# A nanobody against a Streptomyces HxlR-type protein

A histidine on one of the target's helices faces the nanobody's third binding loop (CDR3), where aromatic, aliphatic and acidic side chains gather around it. The target is an HTH hxlR-type domain-containing protein from Streptomyces.

Target sequence: MTTLSPSEVQHACSLLSAPALMRLITEIDDNGPIPSRGLGRTLADLPAQHLRHTAEQARALGLVRHRPGVGLTLTTSGSHLADLYDAMARWARRHAYPAPVCDFTSRIQHTLALLADPPVPVSQADAQAHAAGSPTSAEATEDALAGPRDLLHEWLHTNPQVIPDVDHELAA

Starting nanobody: QLQLVESGGGLVQAGGSLRLSCTASGSSNYMGWFRQGPGKEREFVAYIFVLLGTTYYADSVKGRFTISRDNAKNTLYLQMNSLKSEDTAVYYCAADPYGLGFADVWGKGTRVTVSS

All structures here are computed, so every effect on binding is a prediction and not a measurement. Numbering is sequential along each chain and follows no antibody scheme. Each step makes one replacement in the reference, the best binder so far.

## CDR3 and the binder's contacts with the target's tail

Step 1, D104L, replaces a CDR3 aspartate that hydrogen-bonds to and rests against that histidine, target His50. The predicted change in binding is a large decrease. The variant has no reliable placement, plausibly because leucine cannot accept the hydrogen bond.

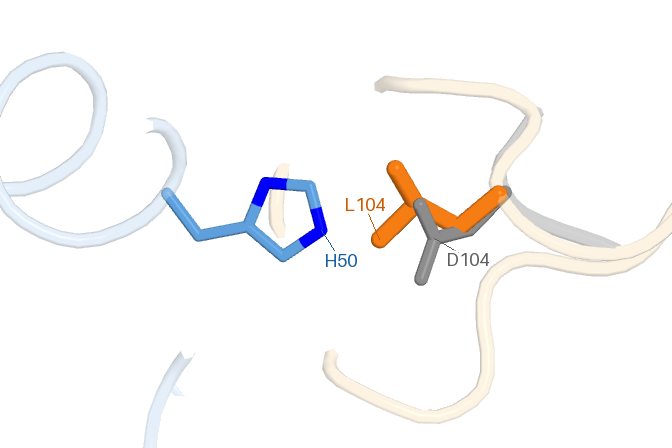
D104L overlaid on the reference pose, with the old side chain gray, the new one orange and target His50 blue. Throughout, dashed lines are the polar contacts of just the one model drawn; the text follows the consensus of the predictions, so the two can differ.

Step 2, G32A, adds a methyl group at the end of CDR1, where Gly32 has no steady target contact. With this replacement, binding is expected to be better. Ala32 grazes target Leu170 and binder Trp106 now meets target Ala172, while binder Leu100 loses its backbone bond to target Gln57. The methyl may fill a small gap or steady the backbone. G32A is carried forward.

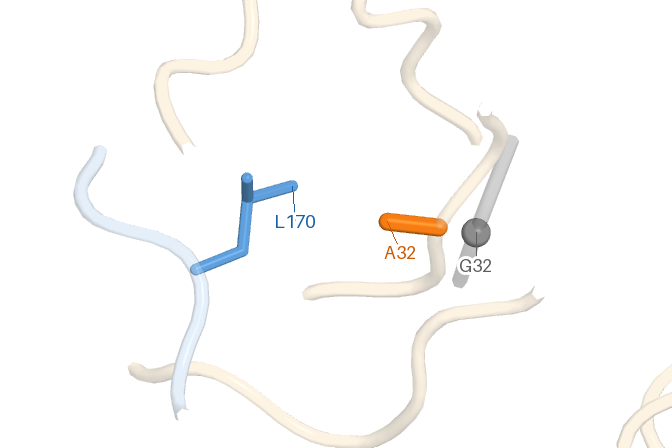
G32A beside target Leu170.

Step 3, Y56F, removes the hydroxyl from Tyr56, which flanks CDR2 and lies against target His11 and His168. Predicted affinity is reduced. Phe56 keeps both contacts, but binder Thr54 stops packing against target Ser14. The hydroxyl may help position this stretch on a polar surface, and Tyr56 stays.

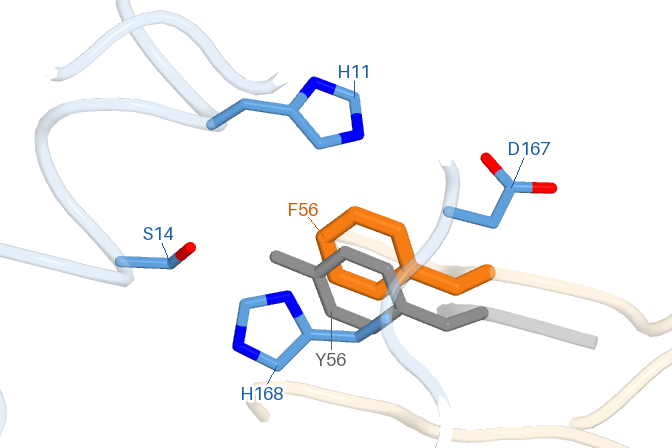
Y56F with target His11, Ser14, Asp167 and His168.

Step 4, D104Q, puts a longer, neutral amide in place of the aspartate bonded to target His50. The variant is flagged as probably far looser than the reference in the prediction. No dependable pose emerges, although glutamine can form hydrogen bonds, so length or charge may matter.

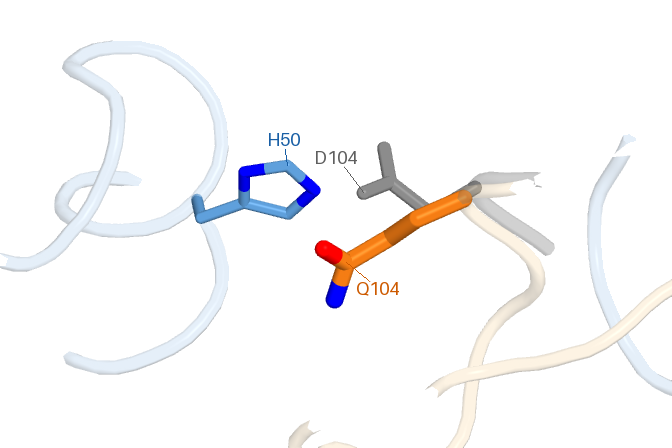
D104Q overlaid on the reference pose near target His50.

Step 5, D104N, offers target His50 an amide about the size of the aspartate. This is predicted to make a far looser binder. The placement is again uncertain. All three replacements of Asp104 remove the negative charge, which suggests that the histidine favors a carboxylate partner.

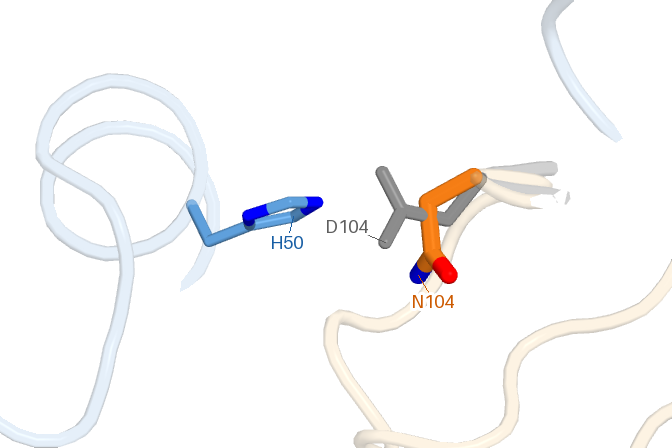
D104N overlaid on the reference pose near target His50.

## The loops along the target's N-terminal helices

Step 6, N29L, replaces the CDR1 asparagine that hydrogen-bonds to target Gln109. The variant shows greatly reduced binding in the model. It has no trustworthy pose, perhaps because leucine, though similar in size, cannot pair with the glutamine's amide.

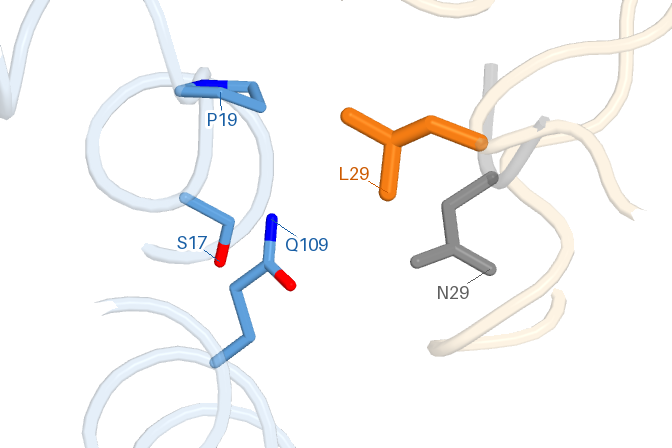
N29L with target Ser17, Pro19 and Gln109.

Step 7, P97S, changes a CDR3 proline that only brushes target Pro19. The computed change in binding is a large decrease. The complex becomes poorly defined, which so light a contact does not explain. Proline's ring may hold the loop in shape.

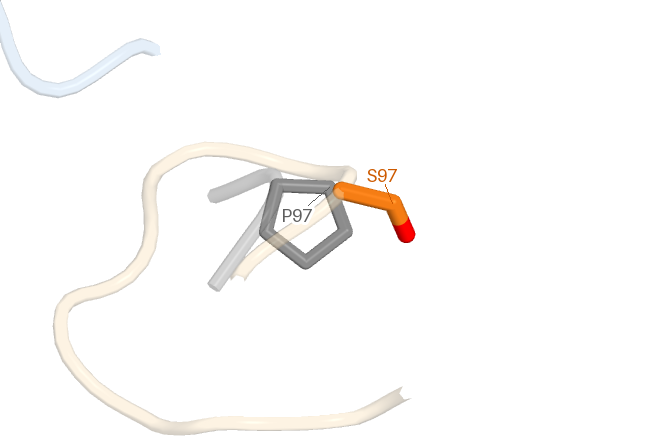
P97S overlaid on the reference pose, with no target residue close enough to draw.

Step 8, L52Y, enlarges the CDR2 leucine nestled among target Gln10, Cys13, Ala113 and Ala116. With tyrosine here, binding is expected to be much poorer. No clear binding mode remains, and the ring may be too bulky for this largely nonpolar patch between helices.

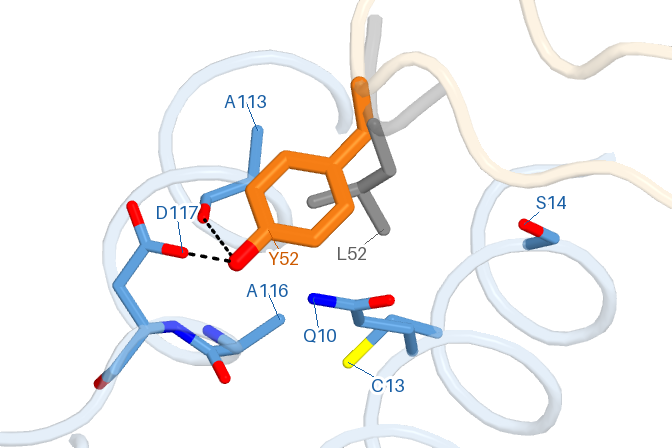
L52Y with target Gln10, Cys13, Ala113 and Ala116.

Step 9, A103E, changes a CDR3 alanine whose backbone hydrogen-bonds to that of target Ala171. Predicted affinity is sharply reduced. The variant cannot be placed reliably. Glutamate has the same backbone groups, so its bulk or its charge beside binder Asp104 is the likelier cause.

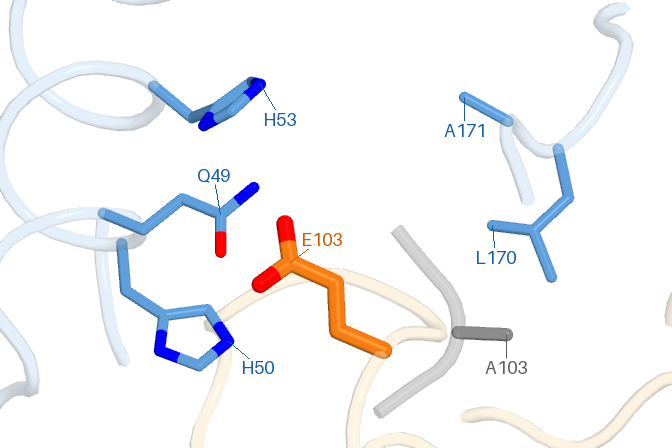
A103E overlaid on the reference pose near target Gln49, His50, His53, Leu170 and Ala171.

Step 10, G99L, adds a branched side chain to a CDR3 glycine that skims target Ala18 and Pro19. The prediction flags it as probably much looser than the reference. Its pose is unresolved, possibly because the loop passes too close to the target to admit leucine.

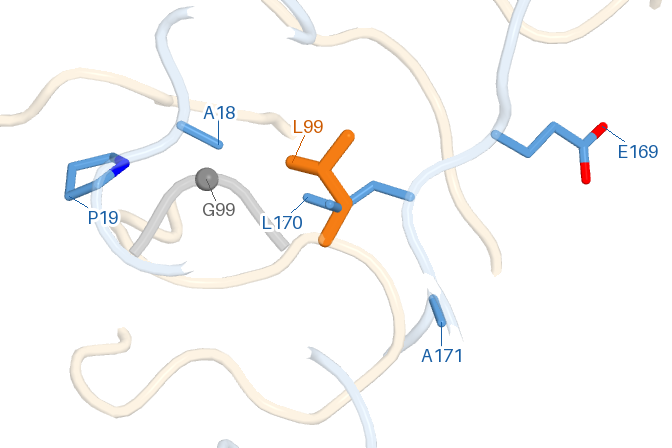
G99L overlaid on the reference pose near target Ala18, Pro19 and Leu170.

Step 11, Y30R, replaces a CDR1 tyrosine that hydrogen-bonds to the backbone of target Ser14, Ser17 and Ala18 and leans on the latter two. This is expected to make a far looser binder. No convincing complex forms. Arginine can donate hydrogen bonds but probably cannot match the fit of a rigid ring tipped with a hydroxyl.

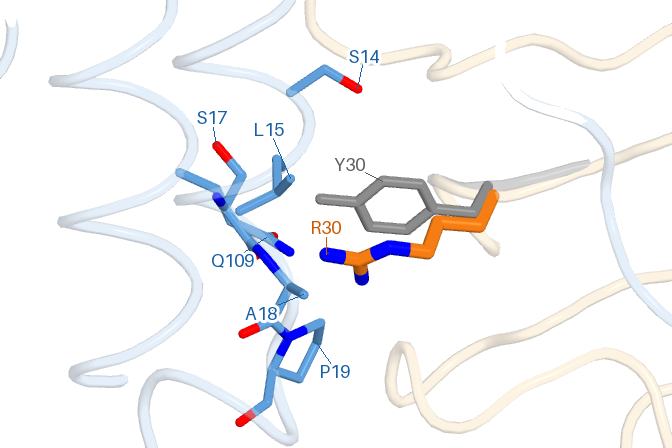
Y30R overlaid on the reference pose near target Ser14, Ser17 and Ala18.

Step 12, G99M, places a flexible, unbranched side chain where glycine lightly meets target Ala18 and Pro19. The variant shows strongly reduced binding in the model. Like the leucine variant, it lacks a settled pose, suggesting that the loop needs glycine's small size or backbone freedom.

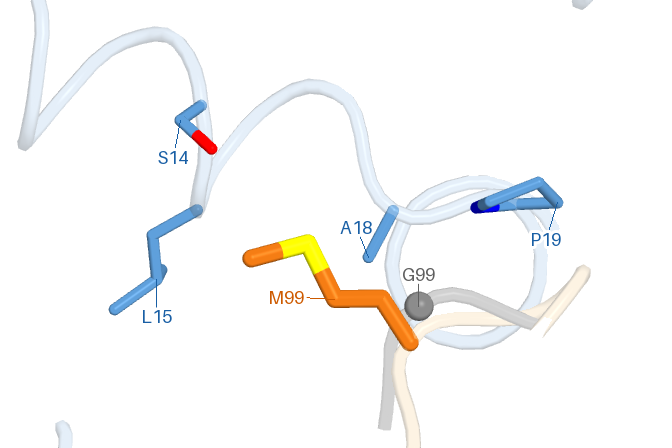
G99M overlaid on the reference pose near target Ser14, Leu15, Ala18 and Pro19.

Step 13, Y30A, removes the ring and hydroxyl that engage target Ser14, Ser17 and Ala18. The predicted change in binding is a steep decrease. The binder's position is uncertain. Since a small residue and a long one both fare badly, tyrosine's own contacts probably matter.

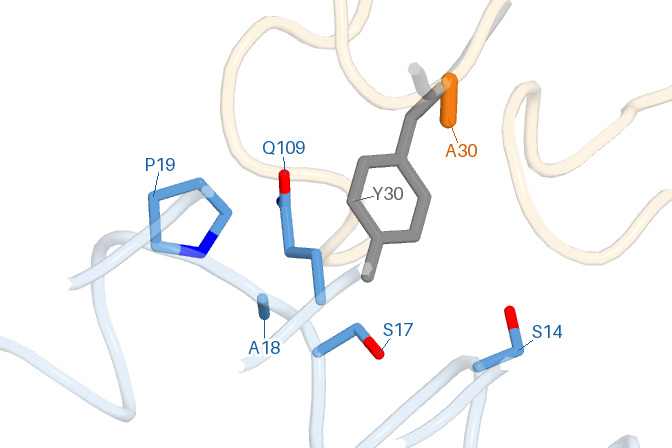
Y30A overlaid on the reference pose near target Ser14, Ser17 and Ala18.

Step 14, L52N, puts a polar residue of similar size where leucine contacts target Gln10, Cys13, Ala113 and Ala116. If it is made, binding is predicted to be far poorer. No reliable pose is found. Together with L52Y, this suggests that the patch selects for both shape and nonpolar character.

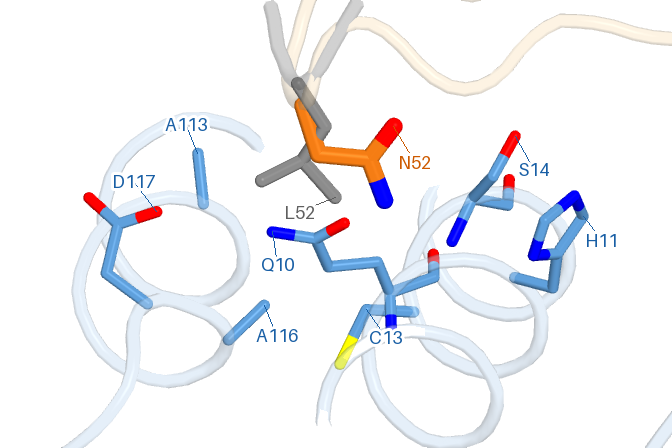
L52N overlaid on the reference pose near target Gln10, Cys13, Ala113 and Ala116.

## The CDR3 tip and the helix bearing His50

Step 15, G101V, replaces a glycine whose backbone hydrogen-bonds to that of target Ala171. Predicted affinity is improved over the reference, which carries only G32A. Val101 gives up that bond and just grazes target His53, and binder Phe34 loses contact with target Leu170, Ala171 and Ala172. Elsewhere, binder Leu51 gains packing against target Ala113, binder Tyr56 bonds to the backbone of target His11, and the backbone of binder Gly99 bonds to target His50. Valine may act indirectly, stiffening the loop in a shape that favors the helices over the tip of the tail. G101V is carried forward.

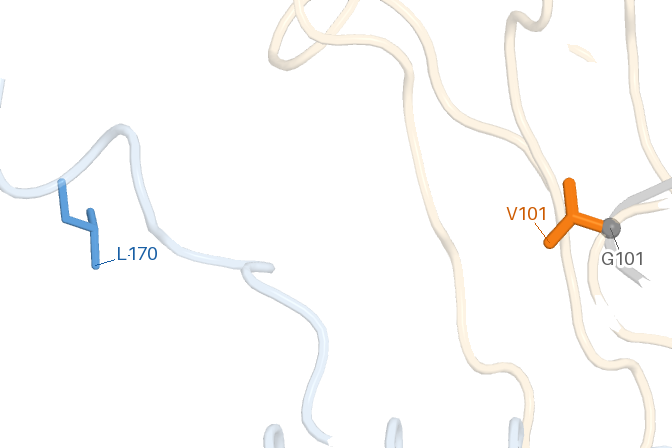
G101V with target Leu170.

Step 16, Y98I, replaces a tyrosine that lies against target Leu46, Pro47 and His50 and shares a backbone hydrogen bond with target Ala20. It is flagged as probably far looser than the new reference in the model. The pose is undetermined. Isoleucine probably cannot cover the same surface as the flat ring.

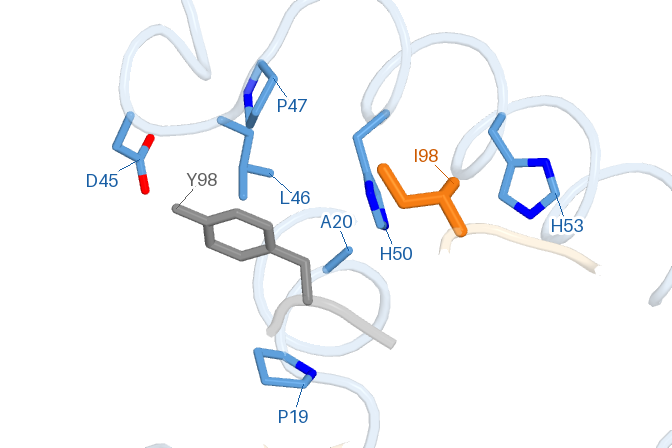
Y98I overlaid on the reference pose near target Ala20, Leu46, Pro47 and His50.

Step 17, L100A, shortens a leucine that contacts target Ala18 and Thr54 and bonds through its backbone to target His53. This is predicted to make a much looser binder. Ala100 touches target His50 instead, while binder Leu51 loses target Ala113 and binder Gly99 loses its bond to His50. Leucine likely fills the space between helices and helps seat the whole binder.

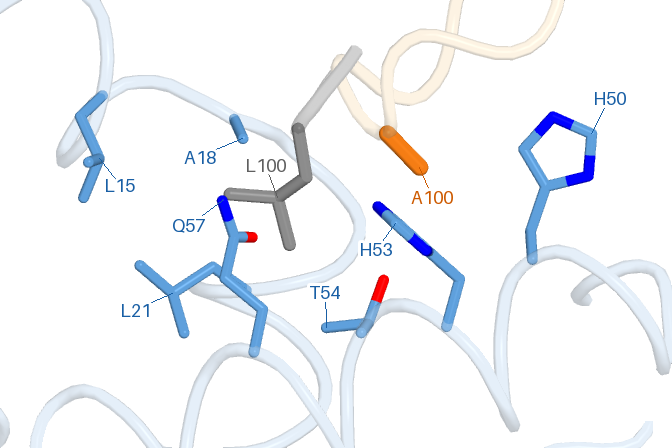
L100A with target Ala18, His50, His53 and Thr54.

## The interface as a whole

The best design is G32A/G101V, which has a confidently modelled interface and is predicted to bind far better than the starting nanobody.

Final sequence: QLQLVESGGGLVQAGGSLRLSCTASGSSNYMAWFRQGPGKEREFVAYIFVLLGTTYYADSVKGRFTISRDNAKNTLYLQMNSLKSEDTAVYYCAADPYGLVFADVWGKGTRVTVSS

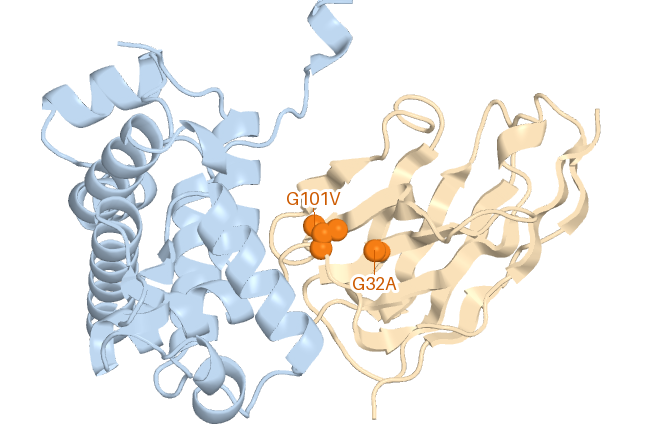
The final complex, with the target pale blue, the binder pale orange and the G32A/G101V side chains as orange spheres.

The predictions favor a binder that grips the target's helices with all three loops. In CDR3, they favor a carboxylate at 104 for target His50, an aromatic ring at 98 over target Leu46 and Pro47, and leucine at 100 between target Ala18 and Thr54. In CDR1, they favor Asn29 facing target Gln109 and Tyr30 reaching the target backbone around Ser17. In and beside CDR2, they favor leucine at 52 against target Cys13, Ala113 and Ala116, and tyrosine over phenylalanine at 56.

Binder positions with little direct contact also count. The models prefer Pro97, Gly99 and Ala103 to the replacements tried, and the predicted gains come from small nonpolar side chains at 32 and 101. They disfavor neutralizing Asp104, removing the CDR1 hydrogen bonds, making position 52 bulky or polar, putting a large side chain at 99, and trimming Tyr98 or Leu100.